Biochemist: A phenylalanine on a loop of the target, an esterase from Oceanospirillaceae, sits among side chains from two helices of a 63-residue minibinder.

The target sequence is: MLNILYLHGFASYYKPHSDKVQALTQLGNVIGLDLDYSQGSETVIRNVLAFAAHHRIDLVVGCSLGGWLAAQVAHKLNIPFVSLNPSLYPNQTLHRYLGDGVTFDGKPFHMSEAVVRSYSDMFLTGKGLVLLQKDDEILDAELSHRMLSSHFEVHLFEGGSHRFDGLNKYLYLIDRFIHNE

The starting binder is: MMTEEDKRVVEEAREFVERYRETGDEEFAEGLRELLERFLEQNNSDDHRKAKKQLYIAMEELI

Predicted structure:
């Protein structure tokens, strides 16, 4: 039985009943934790590694900033990852959240410039599968395809969105990736 | 500082997210996407920074 760690994105939390987590339960046991990206990349990565130390993790999966984090964490754990519409350059894209803000559920946060700068570019090493939807309205899927294709197995699909629609339809690729050593 | 128009757009975005949370219907996620795209096309200045941040936060909730 695969143990899958799912990493959510910015200003969110782990939602075990979400469409993506529910889709992944067809492949294995799915766990996750709540993350606060305003604490900076070192703290966030440390918290995930500490959580992972108490669980046997076979695969890390994430979307958007969680897809970035999946690559970083999987590298340190020496296990494979799957990223859905990942953020490649969070030190650039997180600038939109500088200052004080409130999550959709009312939780206040503060993003400092130092915290934004703490987020390196996505690691380009290790065993990864990247799934991209061309109509991603936030991130440039074609740029991501160009930048990541020499490092990982990358698929760029027509249509879709930033949230990554319909993960159920792509589970066969994840299954193949896991078993195709 | 948000204008009254910006406040209305942010409230519309909240409604899309709430309807999506209640139903799971993809039309509400698409509605928010279209709202964001229209707003960015019409209001791409610093005067609308707070509203832009709130729209991006709404998008993050759908992920």
């Amino acid at each position: 039985m695969l143990n899958i760690l799912y990493l959510h994105g910015f200003a969110s939390y782990y939602k075990p009943h979400s469409d993506k987590v529910q889709a992944l339960t067809q492949l294995g046991n799915v766990i996750g934790l709540d993350l606060d990206y305003s604490q900076g990349s070192e703290t966030v990565i440390r918290n995930v590694l500490a959580f992972a130390a108490h669980h046997r993790i076979d695969l890390v999966v994430g979307c958007s900033l969680g897809g970035w984090l999946a690559a970083q964490v999987a590298h340190k754990l020496n296990i494979p990852f799957v990223s859905l519409n990942p953020s490649l350059y969070p030190n650039q894209t997180l600038h939109r959240y500088l200052g004080d803000g409130v999550t959709f559920d009312g939780k206040p946060f503060h993003m400092s410039e130092a915290v934004v700068r703490s987020y390196s570019d996505m690691f380009l090493t290790g065993k990864g599968l990247v799934l991209l939807q061309k109509d991603d309205e936030i991130l440039d899927a074609e740029l991501s395809h160009r930048m990541l294709s020499s490092h990982f197995e990358v698929h760029l699909f027509e249509g879709g969105s930033h949230r990554f629609d319909g993960l159920n339809k792509y589970l066969y690729l994840i299954d193949r990736f896991i078993h195709n050593e | 500082m948000m204008t009254e128009e910006d406040k209305r757009v942010v409230e519309e975005a909240r409604e899309f997210v709430e309807r999506y949370r209640e139903t799971g219907d993809e039309e509400f996620a698409e509605g928010l996407r279209e709202l964001l795209e229209r707003f960015l096309e019409q209001n791409n200045s610093d005067d609308h920074r707070k509203a832009k941040k709130q729209l991006y936060i709404a998008m993050e909730e759908l992920i």

Structural biologist: That is the target's Phe104. Every structure and change in binding discussed here is computed rather than measured.

Biochemist: Take Arg33His/Leu62Asp/Ile63Trp. The binder's Arg33, in helix 2, forms a salt bridge with target Glu137. Leu62, ending helix 3, hydrogen-bonds through its backbone to target Arg163. The terminal Ile63 does likewise to target Lys20 and rests against the target's Cys63, His162 and Arg163. Is binding up, down or flat?

Structural biologist: Far down, in the prediction. The mutant has no reliable placement on the target, so I can neither describe new contacts nor blame one replacement.

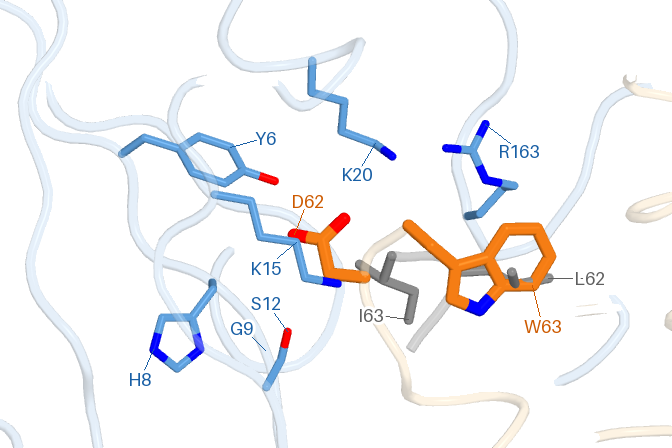
Ile63Trp and Leu62Asp are laid onto the earlier pose near target Lys15, Lys20 and Arg163, with old side chains gray, new ones orange and target residues blue. Here and below, any dashes link polar atoms that lie close in one sampled model; the text follows the consensus of the predictions, so the two can differ.

Biochemist: In helix 1, binder Glu18 touches target Phe104. In helix 3, Glu60 touches target Phe10 and hydrogen-bonds to Tyr97. Would ordering Glu18Tyr/Glu60Ile/Ile63Phe give me a better binder?

Structural biologist: No, the prediction is a much worse one. Its binding pose is uncertain, and the effects of the replacements cannot be separated.

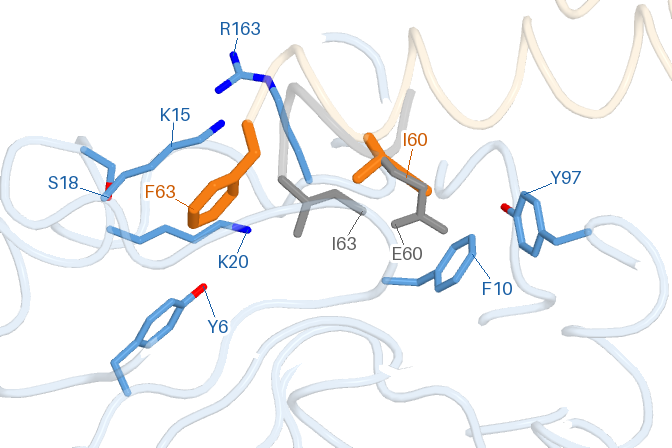
Ile63Phe and Glu60Ile are shown with target Phe10, Lys20, Tyr97 and Arg163.

Biochemist: Would you expect Glu18Gln alone, at that contact with target Phe104, to loosen the hold?

Structural biologist: Yes, the modelled hold loosens. Gln18 makes no lasting contact with the target. Since glutamine is similar in size, the lost charge may have helped position the side chain.

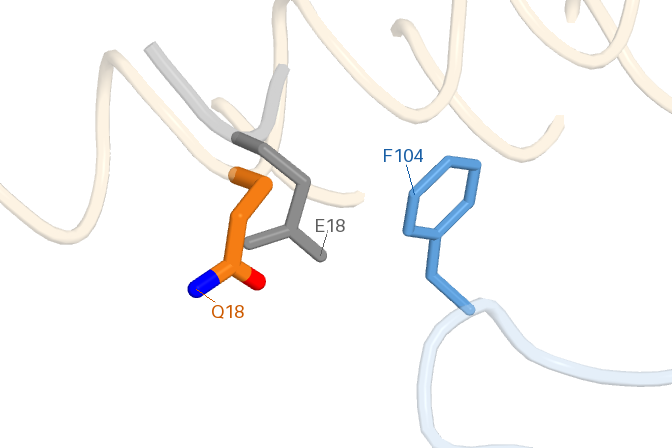
Glu18Gln is shown with target Phe104.

Biochemist: Binder Lys53, in helix 3, lies against target Tyr97 and hydrogen-bonds to the target backbone at Leu98 and Asp100. Is Lys53Leu/Leu62Met/Ile63Met, which also alters the end beside target Arg163, a stronger binder?

Structural biologist: No, it is predicted to be far weaker, with no dependable pose. Leucine cannot make lysine's side-chain hydrogen bonds, which might contribute, but either methionine could also be responsible.

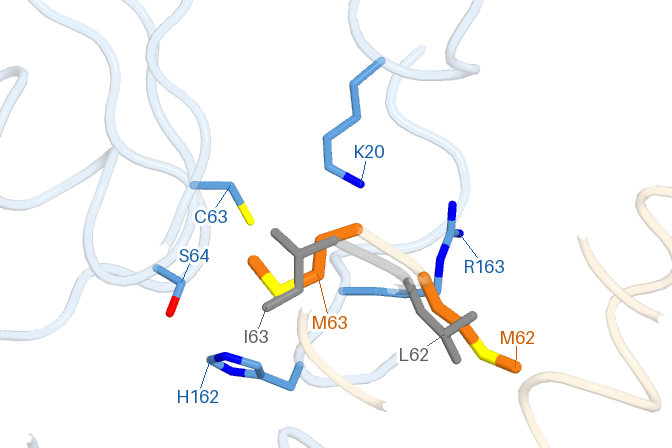
Ile63Met and Leu62Met are shown with target Lys20, Cys63, His162 and Arg163.

Biochemist: I need something at least as good as the running best, still the starting design. Does Ile63Leu alone, beside the target's Lys20, Cys63, His162 and Arg163, clear that bar?

Structural biologist: No, its computed binding falls short. Leu63 still meets target His162 and Arg163, but loses the contact with Cys63 and the backbone bond to Lys20. Leucine's different branching probably fits this spot less well.

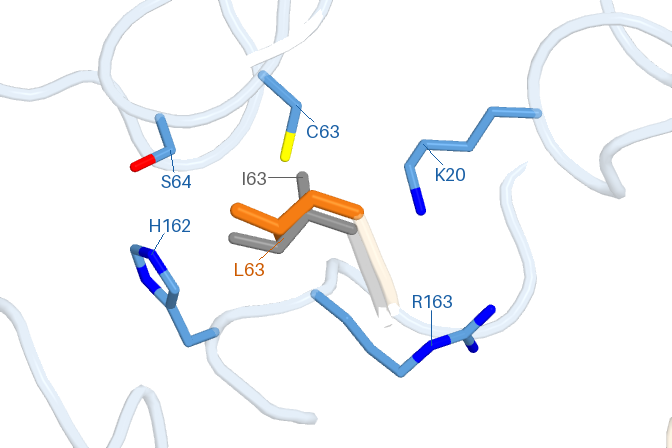
Ile63Leu is shown with target Lys20, Cys63, His162 and Arg163.

Biochemist: Arg33Glu reverses the charge of the binder residue paired with target Glu137. In your view, does it make the binder stick better?

Structural biologist: Yes, predicted binding improves, and this becomes the running best. Glu33 still touches target Glu137 and now hydrogen-bonds to Ser161. Elsewhere, binder Ile57 gains contact with target Phe104, while binder Glu61 loses a backbone bond to target Lys15. The gains apparently outweigh having a negative charge near the target's Glu137 and Asp165, so charge pairing alone would mislead you here.

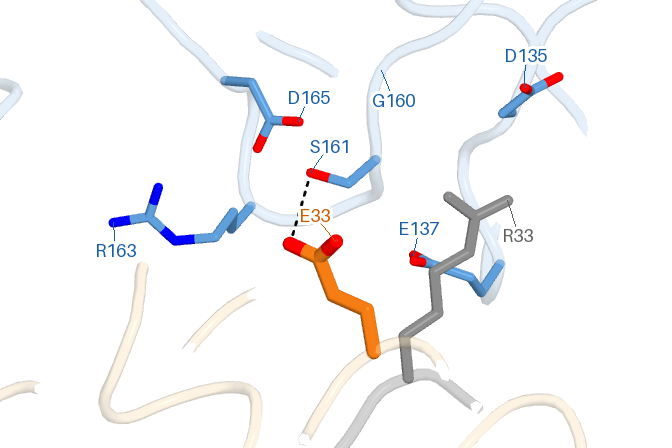
Arg33Glu is shown with target Glu137, Ser161, Arg163 and Asp165.

Biochemist: On that background, consider Tyr56Glu/Glu60Phe/Ile63Ser. Binder Tyr56, in helix 3, lies against target Arg96, Tyr97 and Ile138. Glu60 touches target Phe10, and Ile63 touches target Cys63, His162 and Arg163. Up, down or flat?

Structural biologist: Up, as modelled, so all three replacements carry forward. Glu56 hydrogen-bonds to target Tyr97 and stays against Ile138. Phe60 nestles among the target's Phe10, Tyr97, Ile138 and His162, with a backbone bond to Ser12. Ser63 touches target Arg163 and makes a backbone bond to Lys15. Among other shifts, binder Glu33 gains a salt bridge to target Arg163, while binder Tyr20 loses its hydrogen bond to that arginine. A phenyl ring plausibly suits the largely aromatic pocket better than a carboxylate, but no replacement can take the credit alone.

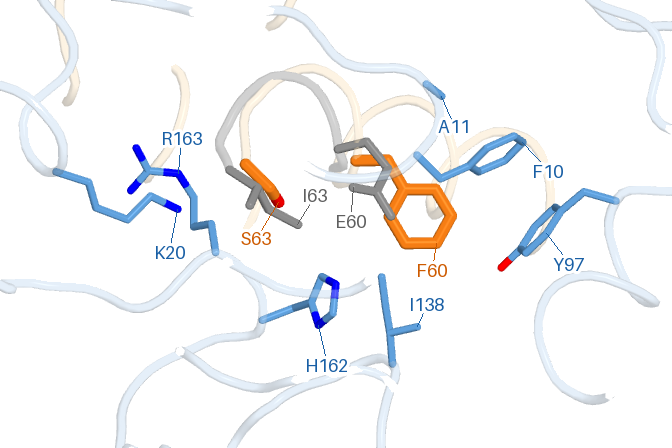
Glu60Phe and Ile63Ser are shown with target Phe10, Tyr97, Ile138, His162 and Arg163.

Biochemist: Binder Tyr20, in helix 1, now touches target Lys15. In helix 2, Glu26 lies against target Asp19 and forms a salt bridge with Arg163, which binder Ala29 also touches. Would ordering Tyr20Trp/Glu26Tyr/Ala29Trp get me a better binder?

Structural biologist: No, expect a far worse one, for which no convincing pose emerges. Tyrosine cannot keep the salt bridge, and the added rings may crowd the interface, though neither cause is isolated.

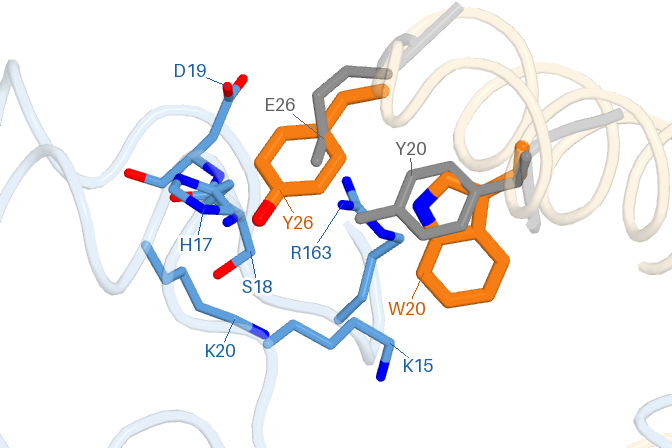
Tyr20Trp and Glu26Tyr are laid onto the earlier pose near target Lys15, Asp19 and Arg163.

Biochemist: Binder Arg21, in helix 1, forms a salt bridge with target Asp105. Would Arg21Glu loosen the hold?

Structural biologist: Yes, it is predicted to loosen. Glu21 does find a hydrogen bond to target Tyr13 and a salt bridge to Lys15, and binder Tyr20 gains bonds to target Asp19 and Arg163. But the pairing with Asp105 goes, as do binder Glu33's bridge to target Arg163, Phe60's bond to target Ser12 and Glu61's bond to the target backbone at Asp105. The new partners seem not to repay those losses.

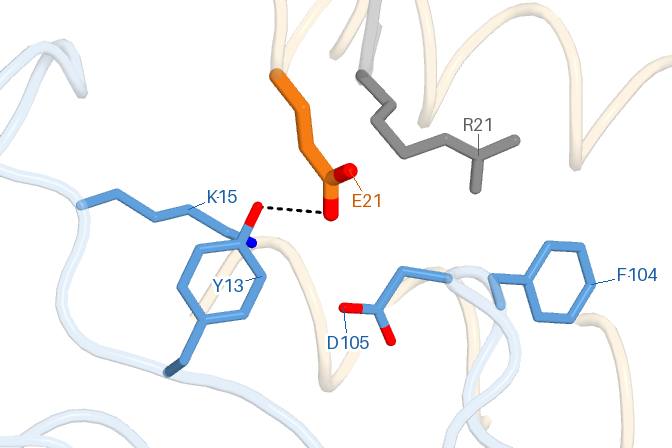
Arg21Glu is shown with target Tyr13, Lys15, Phe104 and Asp105.

Biochemist: Binder Ile57, in helix 3, sits among target Tyr97, Phe104 and Phe109. Is the Ile57Glu mutant stronger?

Structural biologist: No, its computed binding is much weaker. Of those rings, Glu57 keeps only Tyr97. Binder Glu33 again loses its salt bridge, and Phe60 and Glu61 lose hydrogen bonds. This aromatic patch probably needs a nonpolar partner, since a carboxylate would shed water there with little in return.

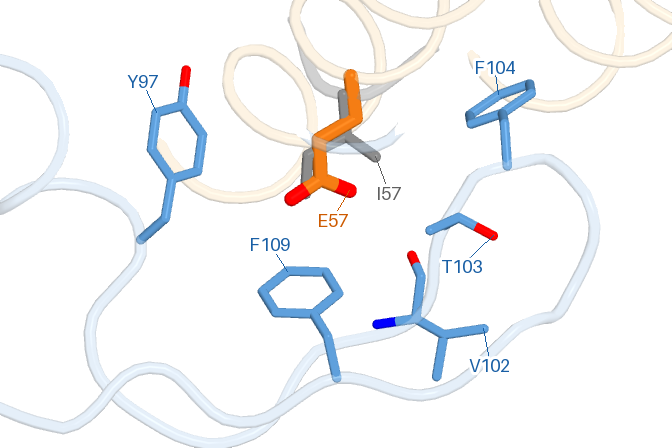
Ile57Glu is shown with target Tyr97, Phe104 and Phe109.

Biochemist: Arg21Glu/Glu26Lys/Ala58Val reverses the binder charges paired with target Asp105 and Arg163, and enlarges a helix 3 alanine touching target Phe104. Does it at least match the running best?

Structural biologist: No, it falls far short in the prediction and cannot be placed with confidence. Arg21Glu is already unfavorable alone, and Lys26 might repel target Arg163. The valine's part is unknown.

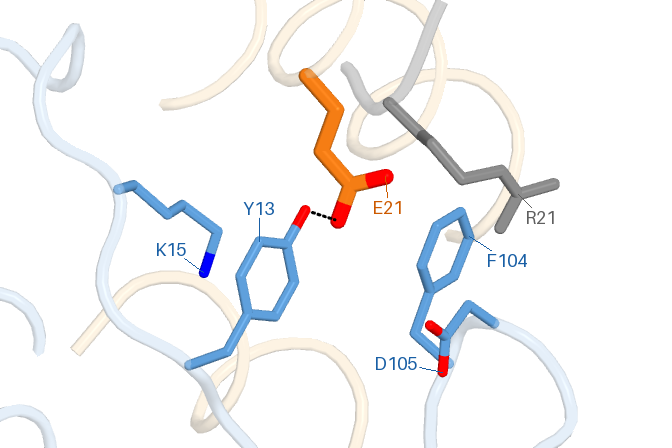
Arg21Glu is shown for this mutant with target Tyr13, Lys15, Phe104 and Asp105.

Biochemist: Glu26Asp keeps the charge that pairs with target Arg163, next to Asp19. Do you think it makes the binder stick better?

Structural biologist: No, modelled binding gets worse. Asp26 stays against the like-charged target Asp19 but loses the bridge to Arg163, probably because it is a carbon shorter. Binder Arg21 also loses its salt bridge, and Phe60 and Ser63 lose backbone bonds.

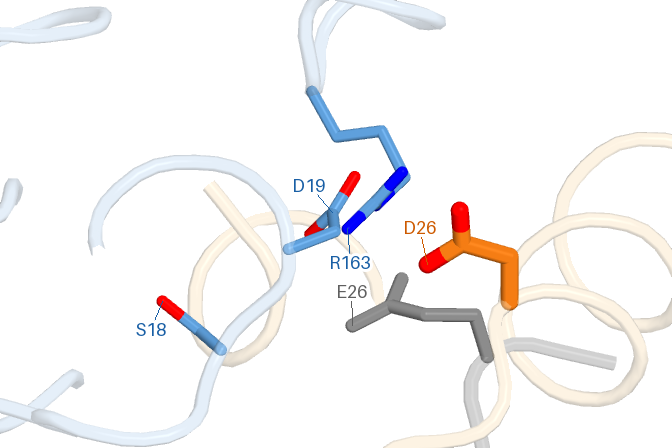
Glu26Asp is shown with target Ser18, Asp19 and Arg163.

Biochemist: Binder Leu40, in helix 2, only grazes target Glu137. Is binding up, down or flat after Leu40Tyr?

Structural biologist: Down, by prediction. Tyr40 makes fuller contact with target Glu137, so the contacts do not explain the decline.

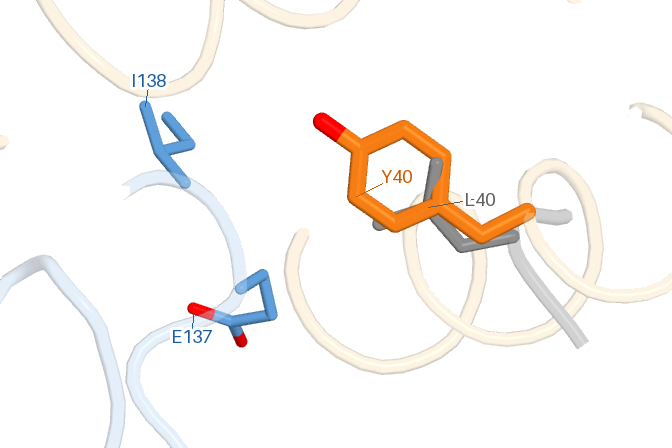
Leu40Tyr is shown with target Glu137 and Ile138.

Biochemist: Binder Glu56 hydrogen-bonds to target Tyr97 and rests against both it and Ile138. Would ordering Glu56Asp give me a better binder than I have now?

Structural biologist: Yes, a better one is predicted, and it becomes the running best. Asp56 has the same contacts, so they offer no explanation. Perhaps the shorter chain gives up less freedom in making that bond.

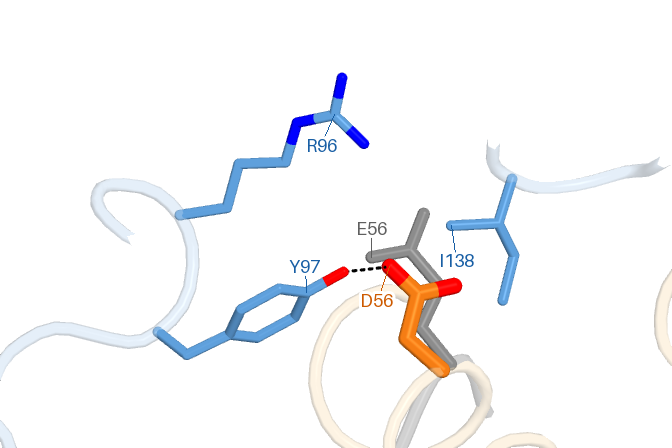
Glu56Asp is shown with target Arg96, Tyr97 and Ile138.

Biochemist: Binder Glu61, in helix 3, bonds through its backbone to target Ser12 and Lys15. It also touches target Thr103 and Phe104, hydrogen-bonds to the latter's backbone and sits near the like-charged Asp105. Would you expect Glu61Tyr to loosen the hold?

Structural biologist: No, the computed hold is about unchanged, and the running best keeps Glu61. Tyr61 retains the bonds to target Ser12 and Lys15, adds contact with Tyr13 and hydrogen-bonds to Asp105, but gives up the bond to Phe104. That looks like an even trade.

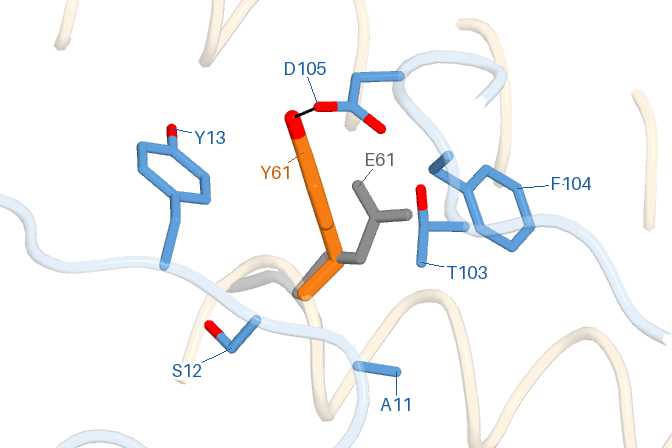
Glu61Tyr is shown with target Ser12, Tyr13, Thr103, Phe104 and Asp105.

Biochemist: Which design is best overall?

Structural biologist: The one carrying Arg33Glu/Tyr56Asp/Glu60Phe/Ile63Ser. It is predicted to bind far better than the start, with a confidently modelled interface.

Its sequence is: MMTEEDKRVVEEAREFVERYRETGDEEFAEGLEELLERFLEQNNSDDHRKAKKQLDIAMFELS

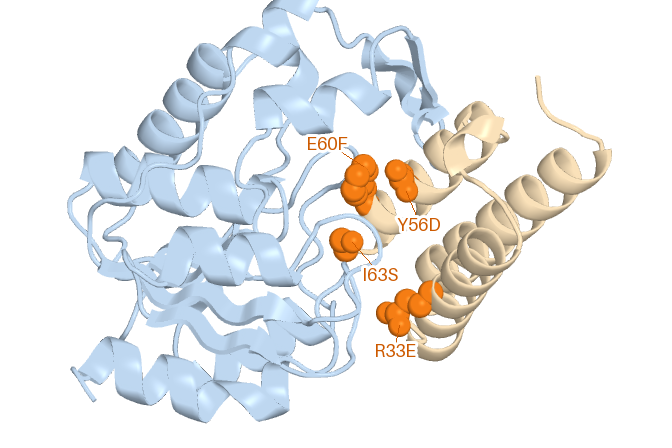
The whole final complex is shown with the target pale blue, the binder pale orange and the side chains that differ from the start as orange spheres.

Biochemist: What does this target want from a binder?

Structural biologist: The predictions favor a nonpolar center on helix 3: isoleucine at 57 against target Phe104 and Phe109, and phenylalanine at 60 among target Phe10, Tyr97, Ile138 and His162. Beside these, they favor a short acid at 56, hydrogen-bonded to target Tyr97. A small serine is accommodated at 63, although the support for Ser63 and Phe60 comes only from a combined change.

Around that center, they favor glutamates at binder positions 26 and 33, both reaching target Arg163 and the latter also bonding to Ser161. They favor keeping the binder's Glu18, Leu40 and Arg21, the last beside target Asp105, while position 61 accepts glutamate or tyrosine.

They argue against an acid at 57 or 21, a shorter acid at 26, and combinations that put bulky residues at 63 or across 20, 26 and 29. Extra contacts alone do not ensure better predicted binding, so weigh each new one against what the rest of the interface loses.